Designing a minibinder against RhaS

A phenylalanine near the start of the chain offers its aromatic ring at one end of this site on the L-rhamnose operon regulatory protein RhaS, from Bacteroidia. All structures and effects on binding described here are computed, not measured.

Target sequence: MFFKKMVEVVKENINNSSFSKDDFAAAMNVSSSLLYKKVKSLTNLSPSEFIKSIRLDFSLELIQMQKYSVTEVSELSGFSSVAYFSTVFRKHYGKSPTQIF

Starting binder, 94 residues: SDEELKEHALDILYMMKYRLKNMQLNPAPELKASIASLKTAVTALLEEVESSDQPVSEDVYRRLVSYIAQFEALVARHARSVRERAARSGGGGR

That ring, target F3, meets Y14, M15 and Y18 on the binder's first helix, which runs on past target D57 and L60. The binder's third helix rests against target Y93, G94 and K95. Each candidate makes several swaps in the reference, the best binder so far, beginning with the starting design.

1. What happens with D11→E, L25→D and R85→P? Prediction: The candidate is expected to be a much weaker binder. Binder D25 replaces a leucine lying against target L60 and brings negative charge near target D57. Proline, a poor helix former, loses binder R85's hydrogen bond to the target Y93 backbone. Binder E11 keeps its bonds to the backbone of target F2 and F3, but the pose shifts.

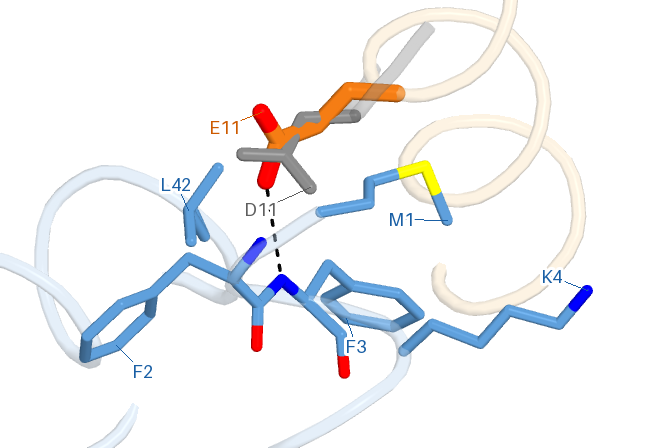
D11→E beside target M1, F2, F3, K4 and L42, with the old side chain gray, the new one orange and target residues blue. Throughout, dashed lines are the polar contacts of just the one model drawn; the text follows the consensus of the predictions, so the two can differ.

2. How do Y14→V, Y18→R, L25→S and E50→D fare? Prediction: They are predicted to be severely damaging. The model cannot place this binder reliably, so its contacts are unknown. Both tyrosines covered target F3 and the leucine met target L60, which suggests that too much nonpolar surface is gone.

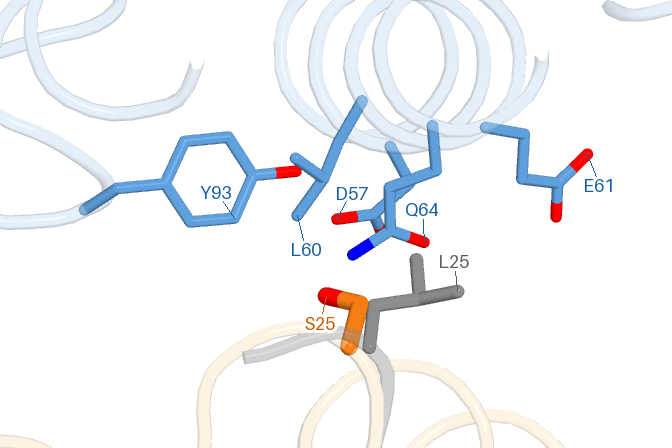
L25→S, overlaid on the earlier pose, near target D57, L60, E61 and Q64.

3. What follows from N22→M, P29→E and G91→L? Prediction: These swaps are predicted to be tolerated, and the reference stays. Binder M22 still lies against target D57 without asparagine's hydrogen bond, so that bond appears dispensable. The other positions make no lasting contact.

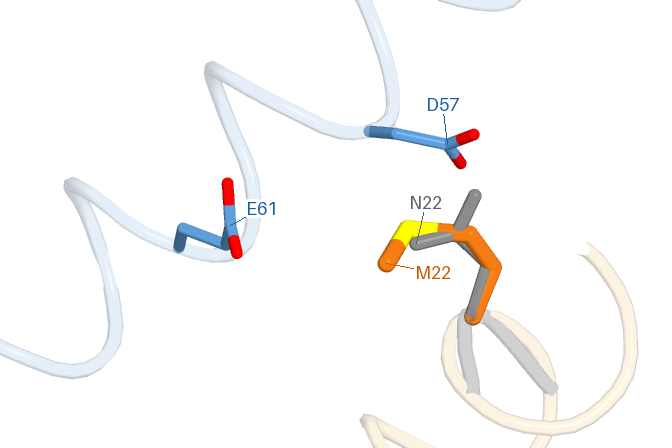
N22→M beside target D57 and E61.

4. Do D53→T, S81→A and S89→N change anything? Prediction: By the model, the candidate is about as likely to bind, and it is not kept. Binder positions 53 and 81 stay off the target, while N89, like the serine before it, only grazes target R90, G94, K95 and Q99.

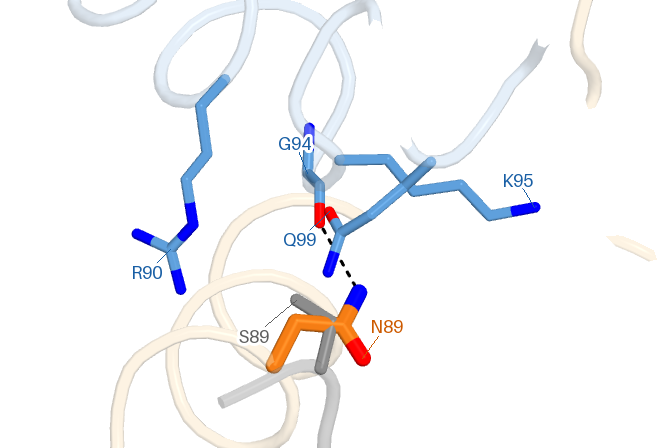
S89→N near target R90, G94, K95 and Q99.

5. What about Y14→L, N22→H, L25→F and A86→G? Prediction: Binding is expected to stay much the same, so the reference stands. Binder L14 retains tyrosine's partners, H22 touches target D57 without a hydrogen bond, and F25 spreads across target L60, Y93, K95 and I100. Binder G86 loses backbone bonds to target R90 and G94. New bonds elsewhere, including binder Y18 to target D57, may offset the losses.

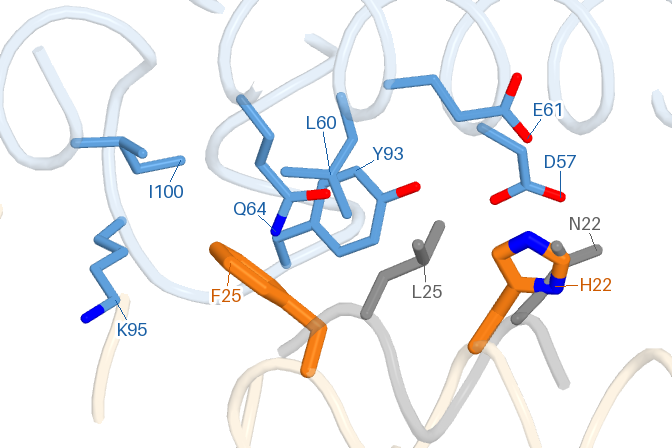
L25→F and N22→H among target D57, L60, Y93, K95 and I100.

6. Where do L64→V, S89→N and R94→Q lead? Prediction: The set is predicted to be neutral and is not adopted. Here binder N89 hydrogen-bonds to the target G94 backbone and meets target Q99, without evident benefit. Binder positions 64 and 94 have no stable partner.

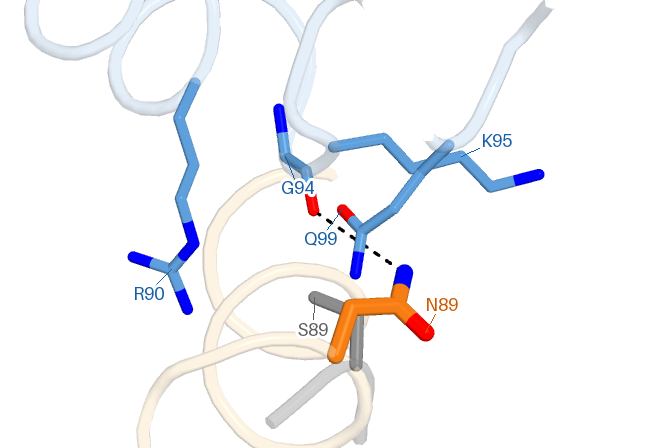
S89→N with target R90, G94, K95 and Q99.

7. What is the effect of L10→M, Y14→L, S89→R and G90→F? Prediction: They are predicted to weaken binding sharply. Binder R89 puts a positive charge next to target R90, where serine made only a glancing contact, so repulsion is a plausible cause. Binder M10 still meets target M1, L14 loses it, and F90 merely brushes target R90.

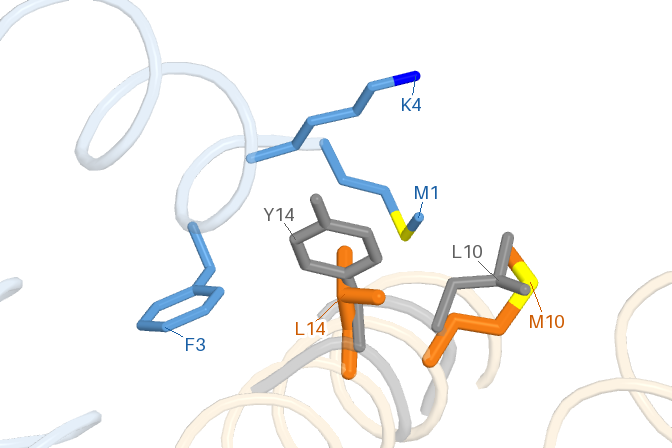
Y14→L and L10→M beside target M1, F3 and K4.

8. How does the binder respond to N26→D, D53→T and R94→Q? Prediction: The swaps are predicted to improve binding, and all enter the reference. Binder N26 only skimmed target L60, Y93 and I100, whereas D26 forms a salt bridge with target K95. The other swaps make no stable contact, so charge pairing is a reasonable explanation, though it is not tested alone.

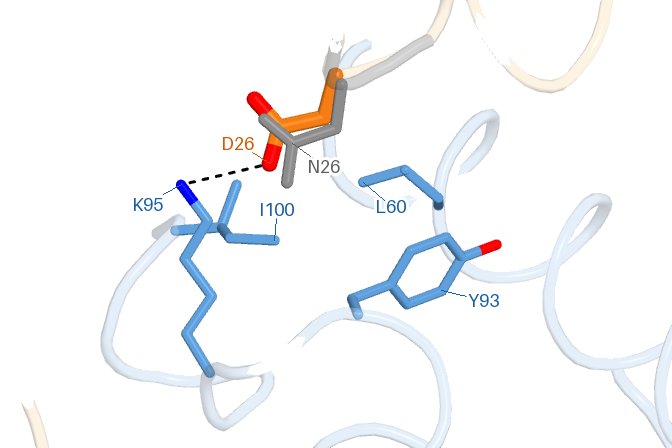
N26→D near target L60, Y93, K95 and I100.

9. What comes of M15→R, N22→Y, V82→N and A86→I? Prediction: This candidate is far less likely to bind, by the model. Binder R15 hydrogen-bonds to the target L42 backbone, Y22 to target K11 and E61, and N82 to the target H92 backbone. However, binder I86 loses alanine's backbone bonds to target R90 and G94. Placing polar groups against target F3 and Y93 may also cost more than the new bonds repay.

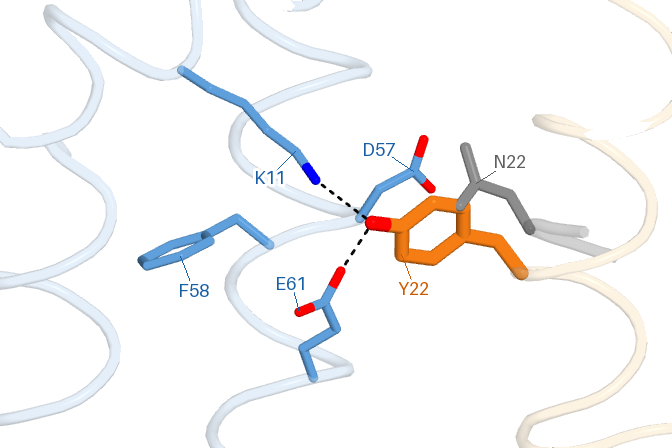
N22→Y beside target K11, D57, F58 and E61.

10. What do L10→T, Y18→V, R19→M and N22→D do? Prediction: They are predicted to impair binding greatly. No dependable pose emerges. Valine is probably too short to span target F3, V7 and I54 as binder Y18 did, and binder D22 would put an acid where asparagine bonded to target D57.

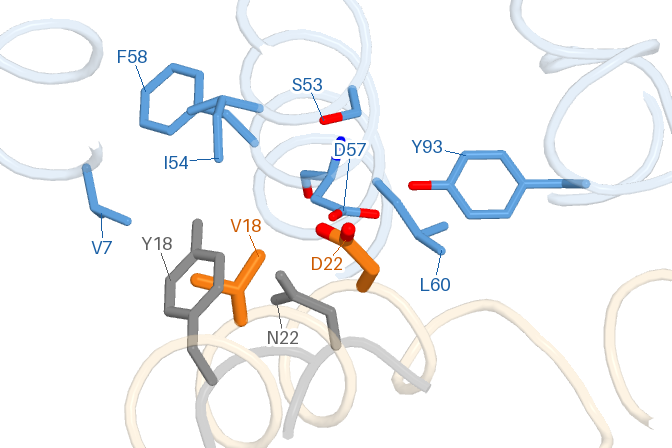
Y18→V and N22→D, overlaid on the earlier pose, near target V7, I54 and D57.

11. How does a candidate with N22→M, P27→A and S89→N compare? Prediction: It is expected to be a stronger binder and becomes the reference. Binder M22 lies along target D57 and E61, N89 bonds to the target G94 backbone, and A27 stays clear. Binder Y18 gains a hydrogen bond to target D57, while D26 trades its salt bridge for contact with target Y93. Both M22 and N89 appeared in neutral candidates, so the gain may depend on context.

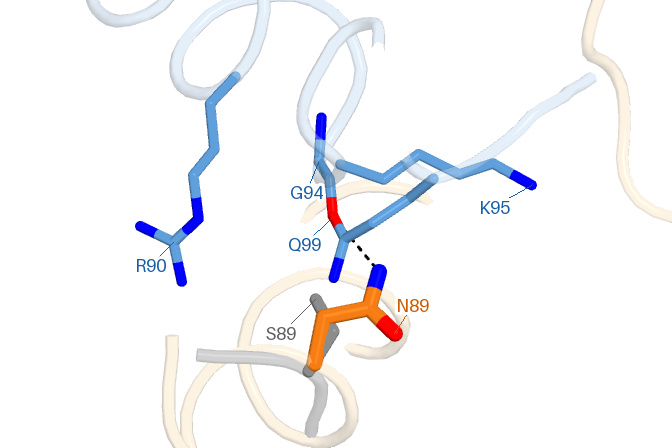
S89→N beside target R90, G94, K95 and Q99.

12. What results from E7→I, L10→D and G90→D? Prediction: The combination is predicted to weaken binding. Binder D90 gains a salt bridge with target R90, but D10 nearly loses leucine's contact with target M1, and I7 gives up a faint one. A bridge from a presumably flexible tail may not make up for the lost nonpolar contact.

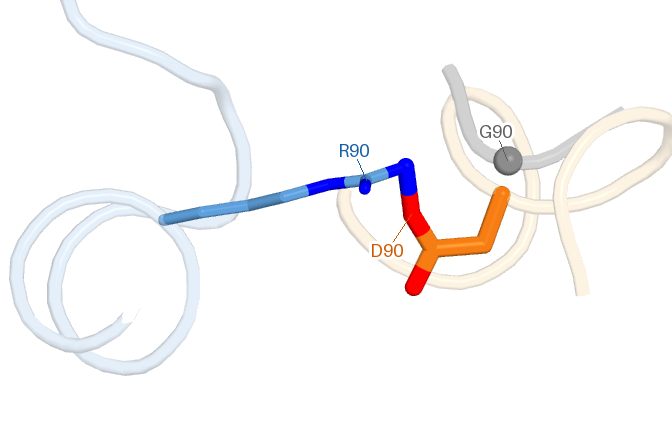
G90→D beside target R90.

13. And Y14→M, D26→K, V82→D and A86→V? Prediction: These are predicted to be highly damaging. Binder M14 still meets target F3 and K4, but K26 and D82 leave target Y93, and V86 leaves target G94. The binder shifts, and its Y18 loses target I54 and D57. Disturbing the Y93 patch may unsettle the wider interface.

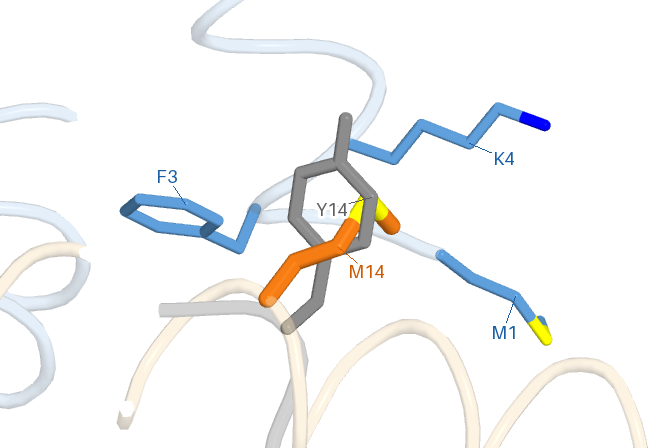
Y14→M near target M1, F3 and K4.

14. Do E30→Y, A73→D and G93→P make a difference? Prediction: They are predicted to be tolerated, leaving the reference unchanged. Binder P93 reaches target R90, which glycine did not, to no apparent advantage. Binder positions 30 and 73 remain outside the interface.

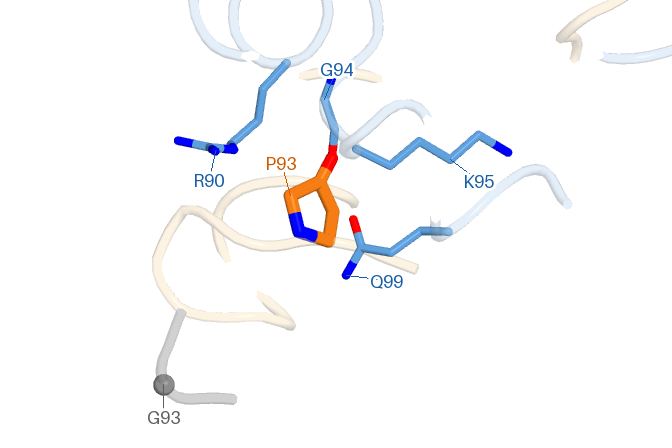
G93→P near target R90, G94, K95 and Q99, with the old binder overlaid on the new pose.

15. What happens with K17→D, K39→H, Q54→E and G91→L? Prediction: The set is predicted to be advantageous and is carried into the reference. Binder L91 now brushes target R90, and the others have no stable contact before or after. The binder becomes more negative overall, but the contacts do not explain the gain.

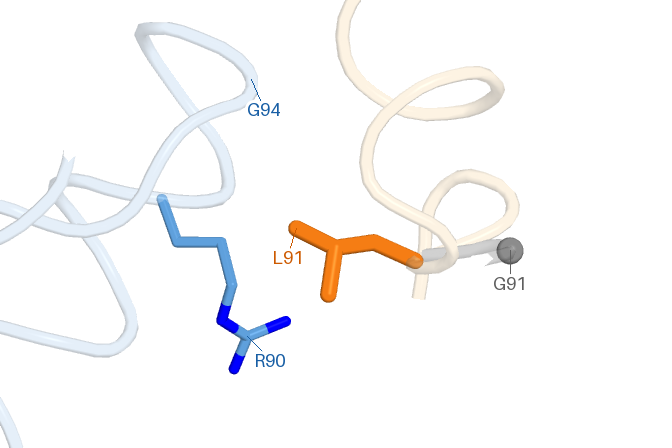
G91→L near target R90 and G94, with the old binder overlaid on the new pose.

16. How do L10→M, Y18→R, L25→M and R85→N turn out? Prediction: A far weaker binder is expected. Binder R18 forms a salt bridge with target D57 but loses target I54, and N85 loses the bond to the target Y93 backbone. Both methionines keep contact with the target. Charge pairing may be a poor substitute for a ring on this partly nonpolar surface, though the loss at binder position 85 could matter as much.

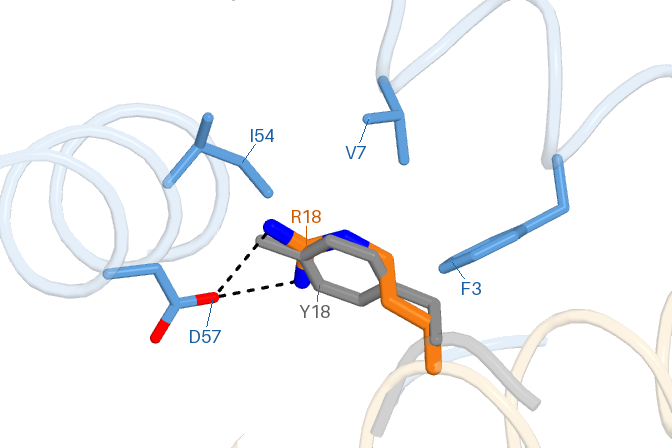
Y18→R among target F3, V7, I54 and D57.

17. What about E7→Q, Y18→Q and R85→L? Prediction: They are predicted to impair binding severely. Binder Q18 scarcely reaches target F3 and abandons target V7, I54 and D57. Binder L85 still rests on target G94 and K95, but its side chain cannot hydrogen-bond. Either loss could be responsible, while binder Q7 stays marginal.

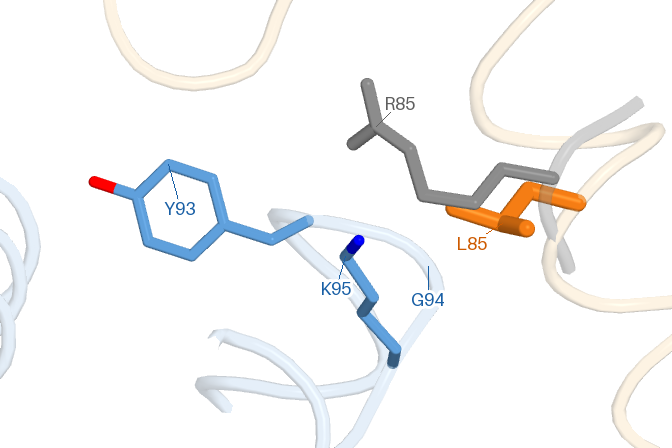
R85→L beside target Y93, G94 and K95.

18. Where do D26→F, N89→M and L91→K take the design? Prediction: By the model, it is much less likely to bind. Binder F26 covers target L60, Y93, K95 and I100 but loses target F101. Binder M89 forfeits the bond to the target G94 backbone, and K91 leaves target R90. Removing an acid and adding a base may suit this positively charged region poorly.

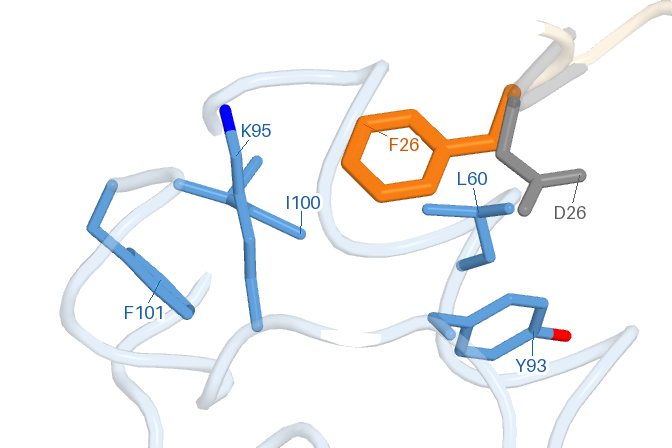
D26→F among target L60, Y93, K95, I100 and F101.

19. What is the effect of Y18→F, R85→D, A86→L and Q94→E? Prediction: The swaps are predicted to weaken binding greatly. The binder adopts a different pose, with its F18 against target F3, T43, L45, F50, S53 and I54, lacking the hydroxyl that bonded to target D57. Binder positions 85, 86 and 94 all disengage, so the hydroxyl alone cannot be blamed.

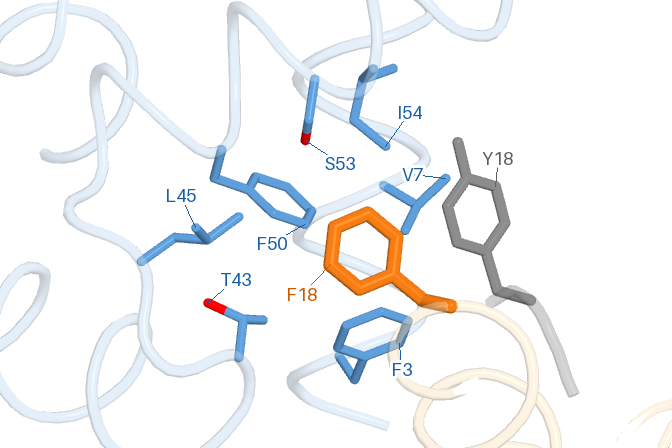
Y18→F among target F3, V7, T43, L45, F50, S53 and I54.

Candidate 15 is the best overall. It has a confidently modelled interface and is expected to be a much stronger binder than the start. It carries K17→D, N22→M, N26→D, P27→A, K39→H, D53→T, Q54→E, S89→N, G91→L and R94→Q.

Final sequence: SDEELKEHALDILYMMDYRLKMMQLDAAPELKASIASLHTAVTALLEEVESSTEPVSEDVYRRLVSYIAQFEALVARHARSVRERAARNGLGGQ

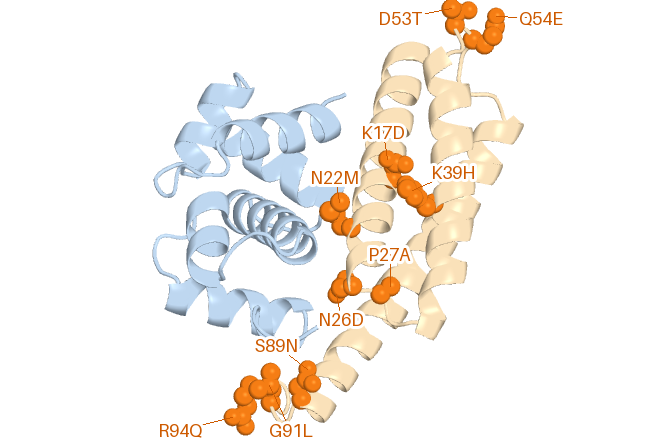
The final complex, with the target pale blue, the binder pale orange and side chains that differ from the start as orange spheres.

What does this target want from a binder? Because swaps come in groups, each preference is an inference. On the binder's first helix, the predictions favor Y18, whose ring covers target F3, V7 and I54 while its hydroxyl can reach target D57. Binder D11 bonds to the backbone of target F2 and F3, and nonpolar L10, M15 and L25 meet target M1, F3 and L60, respectively. Binder positions 14 and 22 allow some variety, with tyrosine and methionine in the best design, and position 26 favors aspartate near target Y93 and K95.

On the binder's third helix, the predictions favor nonpolar V82 against target Y93, a small residue at 86, and R85 and N89 for bonds to the target backbone. They argue against replacing binder Y18 or R85, putting charges at its nonpolar contacts, and adding acids beside target D57 or bases beside target R90.